Side-chain substitutions in a minibinder against the nucleoid-associated protein YbaB

The target is YbaB from Streptosporangiaceae, a member of a family of small bacterial DNA-binding proteins. Its site is largely helical, with leucines, methionines and alanines lying among charged side chains and a few loop segments.

The target sequence is: MFGRMDPADLRDHDIDEAADRGERMLAWLESAREELDKVIGTGEGPSGQVKATVDANGLVLDVVYGPRALRLSSHELADETLAAVGAAAADAERQTHDLMREALPGYDPAAAQAELERLLSFE

The binder has 86 residues and three helices, and starts as: PSRKQVTEMSLYLLKDLEDLVKELEKQGKPENKKVIKTKKKIIKLQYKIVKSLSKGKNNRAFYFIHAPLIKELILIFNFLKKKIAQ

A model of the two together, with the target as the first chain:
């Protein structure tokens, strides 16, 4: 039953491990910032006639119409464009999520979103 | 909340943690010497992480890394308050 002197206290080894984890996180963040900033999302509408590109934050960078896009009705083209932009934004989010999972083993986007929403109520 | 507000919240919490570590130090209890050393080192690293996050342009990465960081800061705050009360 004897292994640690106080369950609430950290041993010298545990102290070094916590600091090492923090230093590795900082080093990863410094190297990963460019990759995170360079995220580009791409997506297309269901027909394949509208393709969109967005930046890491979902700002639309480009929209490309395929050879049969102008045979769509105006409503169909608008729906295709919204779908393409939405898919591109989701793609950018997935890429960012994947990079963060590399840095934060056990990272849970639902848990992180919940903590962010808790911050919104923190006044 | 804006990125600026989140950053200011983190810095405010870190300042509070520094003050709690100083209060614990003033008690002069030798059994707290290792805890004080550890928390000082962690607080220093957390300041650097907050600074690094503020340099990035990816808003999703900023918020999702900052959220668990703030949770950790609150846990350290509660831990230090408990230690001071002992």
């Amino acid at each position: 039953m004897f292994g640690r002197m106080d369950p609430a206290d950290l041993r010298d080894h545990d102290i070094d491990e916590a600091a090492d984890r923090g230093e590795r996180m900082l080093a990863w963040l410094e190297s990963a910032r460019e990759e995170l900033d360079k995220v580009i999302g791409t997506g297309e509408g269901p027909s394949g006639q509208v393709k969109a590109t967005v930046d890491a934050n979902g700002l639309v960078l480009d929209v490309v119409y395929g050879p049969r896009a102008l045979r769509l009705s105006s409503h169909e083209l608008a729906d295709e464009t919204l779908a393409a932009v939405g898919a591109a934004a989701a793609d950018a989010e997935r890429q960012t999520h994947d990079l963060m999972r590399e840095a934060l083993p056990g990272y849970d986007p639902a848990a992180a979103q919940a903590e962010l929403e808790r911050l919104l109520s923190f006044e | 909340p804006s990125r600026k507000q989140v950053t200011e919240m983190s810095l405010y919490l870190l300042k509070d943690l520094e003050d709690l570590v100083k209060e614990l130090e003033k008690q002069g209890k030798p059994e707290n010497k290792k805890v004080i050393k550890t928390k000082k080192k962690i607080i220093k690293l957390q300041y650097k992480i907050v600074k690094s996050l503020s340099k990035g342009k990816n808003n999703r990465a900023f918020y999702f890394i900052h959220a668990p960081l703030i949770k950790e800061l609150i846990l350290i705050f509660n831990f230090l308050k408990k230690k001071i009360a002992q």

All structures and effects on binding described here are computed by a predictive model, and none is measured in the laboratory. Each round is compared with the working design, the best variant up to that point.

Round 1 makes the substitution M9K in binder helix 1, where Met9 only grazes target Leu119. The variant ranks better and becomes the working design. Lys9 rests against target Phe122 and the binder shifts its pose, so the benefit may come from the altered seating as much as from the lysine's own contact.

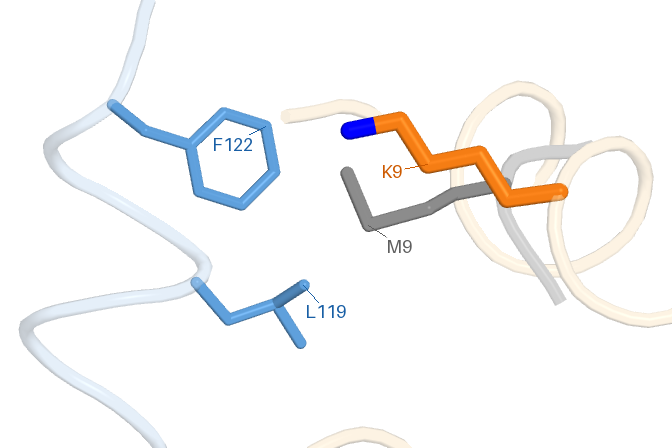
M9K near target Leu119 and Phe122, with the old side chain in gray, the new one in orange and target residues in blue. The close-ups each come from a single predicted structure, whose polar contacts are dashed; only those that persist from model to model count as bonds in the text.

Round 2 places K57Y in the loop between binder helices 2 and 3. Lys57 lies against target Asp37, and its backbone hydrogen-bonds to target Asp37 and Asn57. The predicted effect is strongly negative, and the lysine stays. No reliable pose emerges, but a plausible inference is that a positive charge beside the aspartate helps locate the loop.

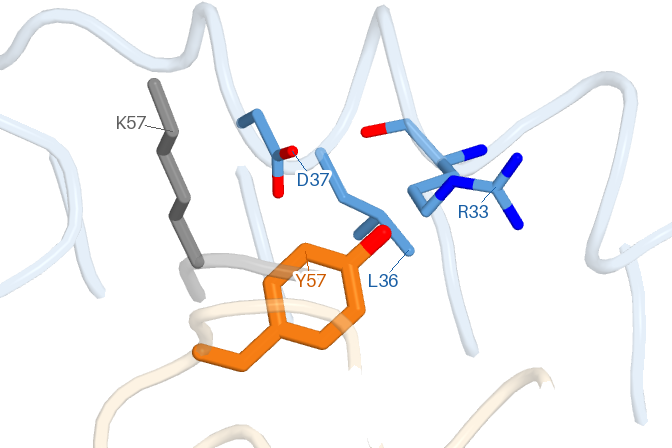
K57Y laid onto the earlier design's pose, with target Arg33, Leu36 and Asp37.

In round 3, L53K replaces a leucine of binder helix 2 that touches target Leu29. This variant is predicted to bind far worse and is dropped. The complex cannot be modelled with confidence, perhaps because a charged group is costly to bury against a nonpolar partner.

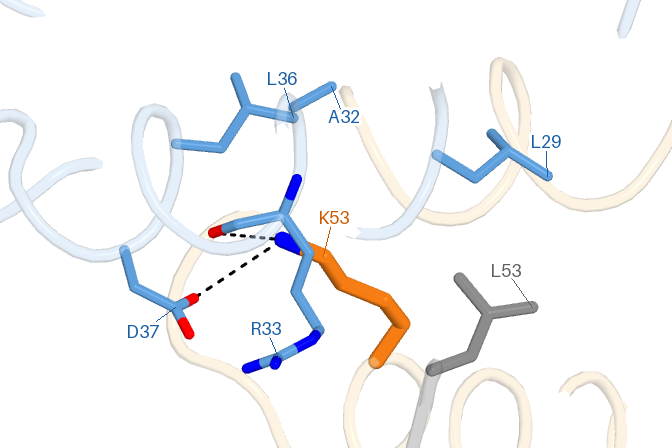
L53K beside target Leu29, Ala32, Arg33 and Leu36.

Round 4 tests P30K in binder helix 2, where the proline has no consistent contact with the target. The variant ranks far worse and is set aside, its placement uncertain. Contacts do not explain this, although the rigid proline may help set the binder's own shape.

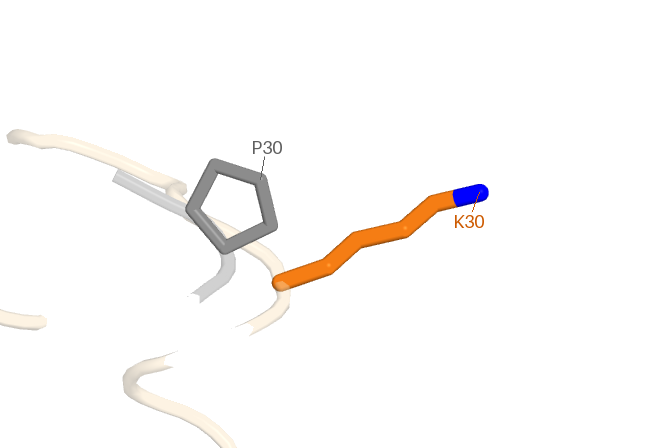
P30K, with no target residue near enough to be drawn.

Round 5 combines K41I, N58V and N59T. In the starting model, Lys41 of binder helix 2 touches target Ala19, and the backbone of binder Asn59 hydrogen-bonds to target Asn57. The binder's loop residue Asn58 hydrogen-bonds to target Leu36, Asp37 and Thr96. The combination is computed to be highly unfavorable and is discarded. It yields no dependable pose. Valine cannot supply the side-chain hydrogen bonds of Asn58, a likely cause, though the three effects cannot be separated.

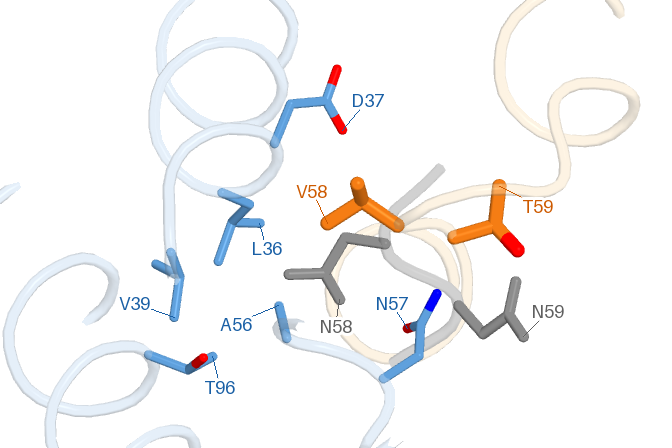
N58V and N59T among target Leu36, Asp37, Ala56, Asn57 and Thr96.

Round 6 introduces F64T in binder helix 3, where the phenylalanine meets target Met100 and Ala112. The substitution is predicted to be advantageous and is carried forward. Thr64 keeps both partners and adds target Tyr107. Binder Pro1, Arg60 and Ala61 reach target Leu116, Pro109 and Met100, respectively, while binder Lys9 leaves target Phe122. A smaller side chain probably lets the helix settle closer.

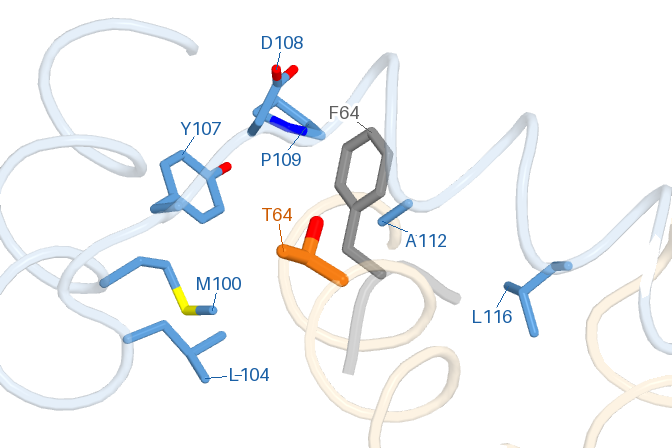
F64T facing target Met100, Tyr107, Pro109 and Ala112.

Round 7 joins K34R, K57E and T64V. Lys34 of binder helix 2 has no steady partner, binder Lys57 adjoins target Asp37, and binder Thr64 touches target Met100, Tyr107 and Ala112. The variant ranks far worse and is not kept. Arg34 forms salt bridges with target Asp12 and Asp16, and Val64 adds target Pro109, but Glu57, despite retaining its backbone bonds, brings a negative charge next to target Asp37. Position 57 is the likeliest cause, since tyrosine also removes the positive charge and fares badly, but this round does not isolate it.

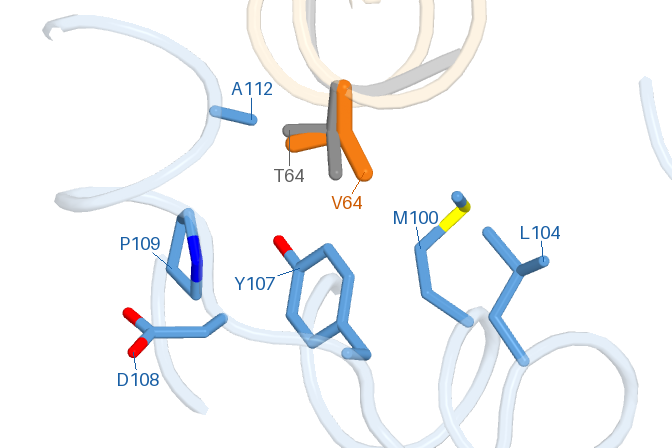
T64V with target Met100, Tyr107, Pro109 and Ala112.

Round 8 pairs L45I and S52I on binder helix 2. Leu45 touches target Ala19 and Glu23, while Ser52 touches target Leu29 and hydrogen-bonds to target Arg33. The predicted effect is positive, and both enter the working design. Ile45 now covers target Gly22, Glu23 and Leu26, and Ile52 lies against target Leu29, Glu30 and Arg33. Broader nonpolar packing appears to outweigh the lost hydrogen bond, though neither substitution can be credited alone.

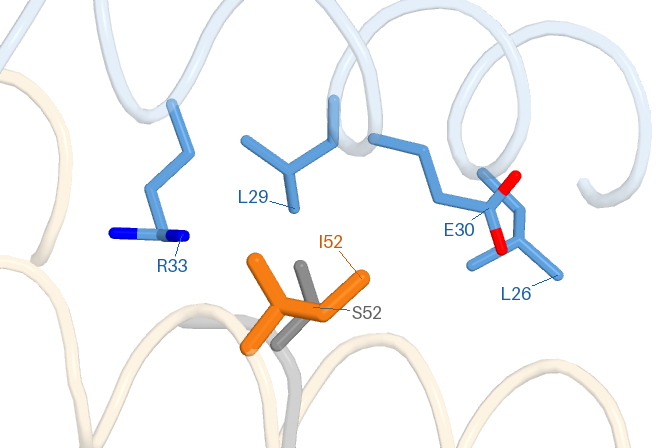
S52I alongside target Leu26, Leu29, Glu30 and Arg33.

Round 9 comprises K41R, I45L and A61W. Binder Lys41 forms a salt bridge with target Glu23, binder Ile45 sits as just described, and binder Ala61 touches target Leu36 and Met100. The variant is predicted to bind worse, so the working design stands. Arg41 switches to target Asp16, Leu45 loses target Glu23, and Trp61 adds target Leu29 and Arg33. Binder Asn58 meanwhile loses its hydrogen bonds to target Leu36 and Asp37. The bulky indole may displace the loop, although the other substitutions could contribute.

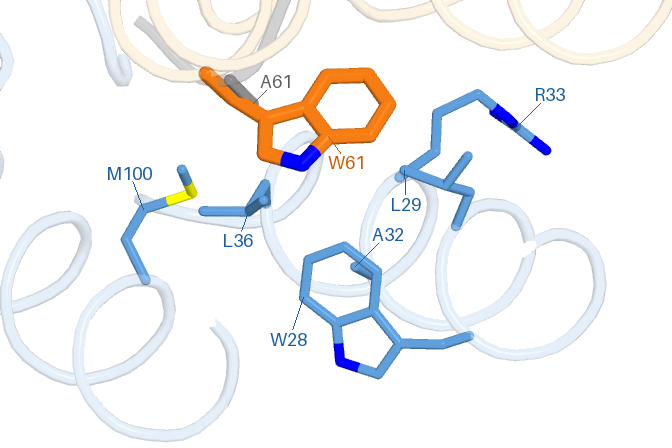
A61W among target Leu29, Arg33, Leu36 and Met100.

In round 10, V6W replaces a valine of binder helix 1 that contacts target Leu116. The change is computed to be unfavorable and is left out. Trp6 meets target Leu120 instead, while binder Lys9, Arg60 and Ala61 lose target Leu120, Pro109 and Met100, respectively. The large ring seems to disturb packing well beyond its own position.

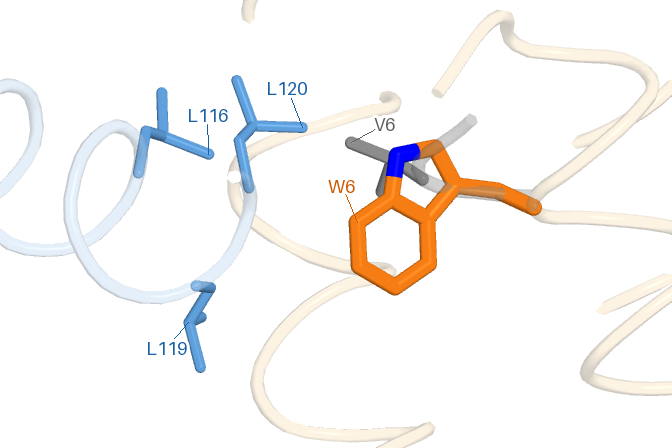
V6W near target Leu116, Leu119 and Leu120.

Round 11 makes L75A in binder helix 3, at a leucine without a lasting target contact. The ranking is essentially unchanged, and the substitution is not adopted in this round. Ala75 also lacks a partner, which suggests that the larger side chain contributes little here.

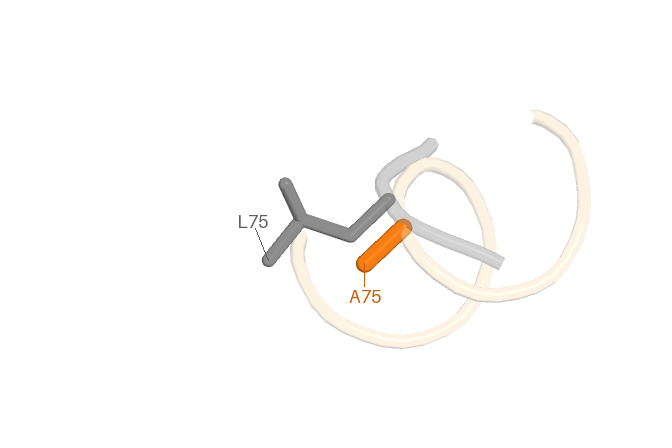
L75A, with no target residue within drawing range.

Round 12 applies Y12K to binder helix 1, where the tyrosine makes no regular contact with the target. It is predicted to be tolerated, without benefit, and Tyr12 remains. Lys12 likewise stays off the interface, which probably explains why so different a side chain matters so little.

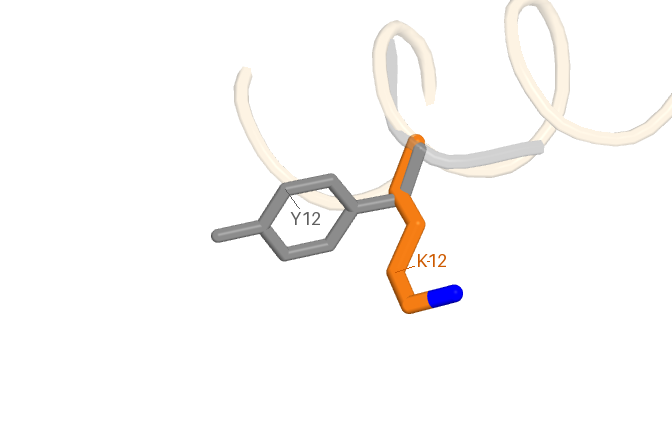
Y12K, with no target residue close enough to appear.

Round 13 couples A67V and E72A in binder helix 3. Ala67 touches target Ala112 and Leu116, and Glu72 forms a salt bridge with target Arg21. The pair ranks about level with the working design and is not retained. Val67 adds target Glu115, whereas Ala72 loses the bridge. A gain and a loss may cancel, or both may be small.

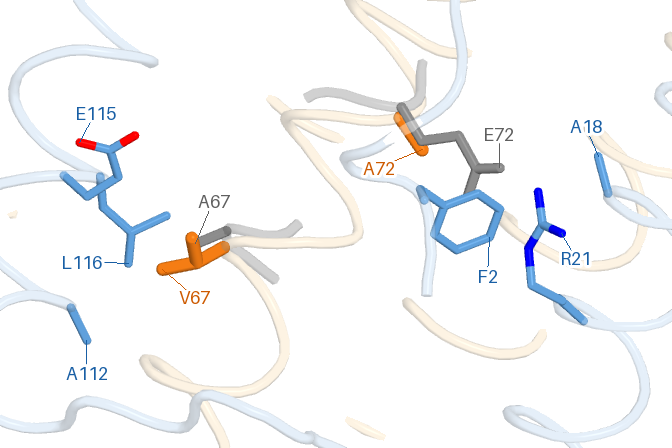
A67V and E72A with target Arg21, Ala112, Glu115 and Leu116.

Round 14 brings together K39V, G56L and L75A. Lys39 of binder helix 2 brushes target Ile15, Gly56 in the binder's loop scarcely reaches target Arg33 and Asp37, and binder Leu75 has no steady partner. The set is computed to be favorable and is carried forward. Leu56 packs against target Arg33 and Leu36, Ala75 meets target Leu10, and Val39 remains marginal. Binder Phe79 moves from target Pro7 to target Arg11 and Asp12. Because L75A alone is neutral, the added nonpolar surface of Leu56 is an attractive explanation, but it is not tested separately.

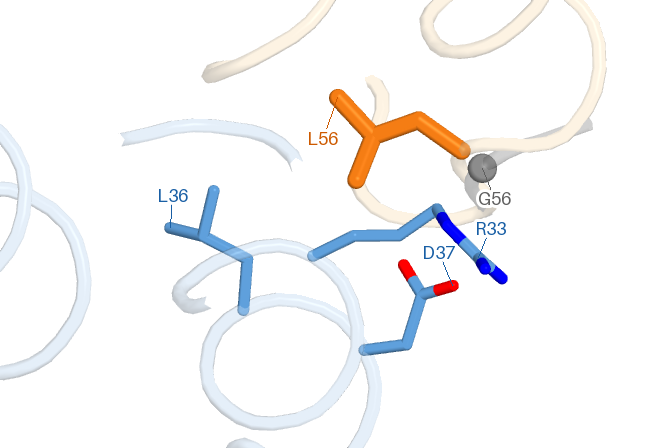
G56L beside target Arg33, Leu36 and Asp37.

Round 15 tests R60K in binder helix 3, where the arginine forms a salt bridge with target Glu93 and touches target Thr96 and Pro109. Predicted binding is about the same, and Arg60 stays. Lys60 gives up the threonine contact but preserves the bridge, so either positive side chain seems to serve.

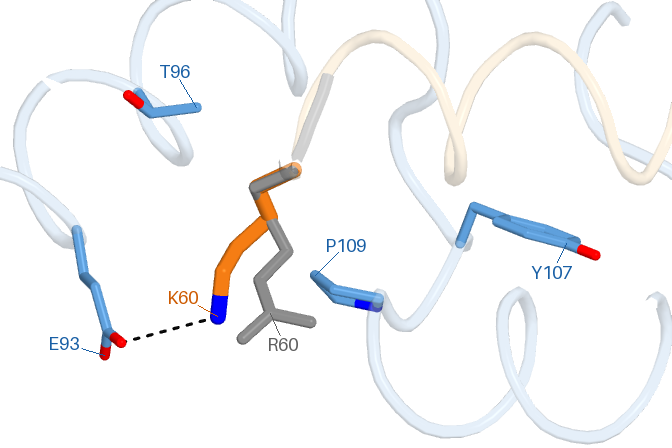
R60K with target Glu93, Thr96, Tyr107 and Pro109.

Round 16 makes Q5E in binder helix 1, where the glutamine only skims target Leu120. The predicted effect is neutral, leaving the working design as it is. Glu5 is equally peripheral, so its charge presumably has little influence on the interface.

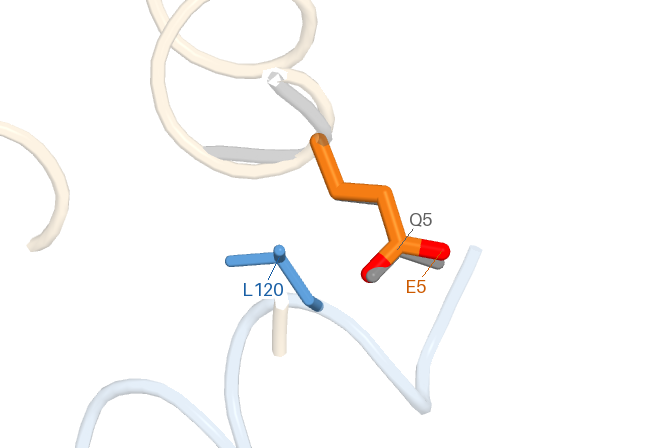
Q5E near target Leu120.

The best design overall is that of round 14, which carries M9K, K39V, L45I, S52I, G56L, F64T and L75A. It ranks far better than the start, and its interface is predicted with confidence.

Its sequence is: PSRKQVTEKSLYLLKDLEDLVKELEKQGKPENKKVIKTVKKIIKIQYKIVKILSKLKNNRAFYTIHAPLIKELIAIFNFLKKKIAQ

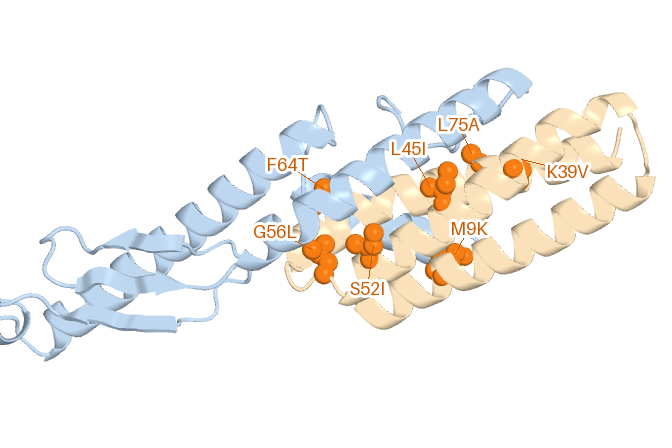
The whole final complex, with the target in pale blue, the binder in pale orange and side chains that differ from the start as orange spheres.

The predictions favor a binder with an aliphatic face on helix 2 and the following loop. Its Ile45, Ile49, Ile52, Leu53 and Leu56 run along the target from Gly22 to Leu36, including Leu26 and Leu29. On helix 3 they favor compact residues, Ala61 and Thr64, against target Met100, while the larger binder residues Ile65, Ile70, Ile74 and Phe79 supply further packing that no round tests. In helix 1, Val6 and Lys9 suit the region around target Leu120.

The preferred polar contacts center on binder Lys57, Asn58 and Asn59, which hydrogen-bond around target Asp37 and Asn57, with a positive side chain at binder position 60 facing target Glu93. Binder positions 5 and 12 appear permissive. The predictions argue against lysine at binder positions 30 and 53, aromatic bulk at 6, 57 and 64, and, less certainly because they are tried only in combination, tryptophan at 61, an acid at 57 and the loss of Asn58.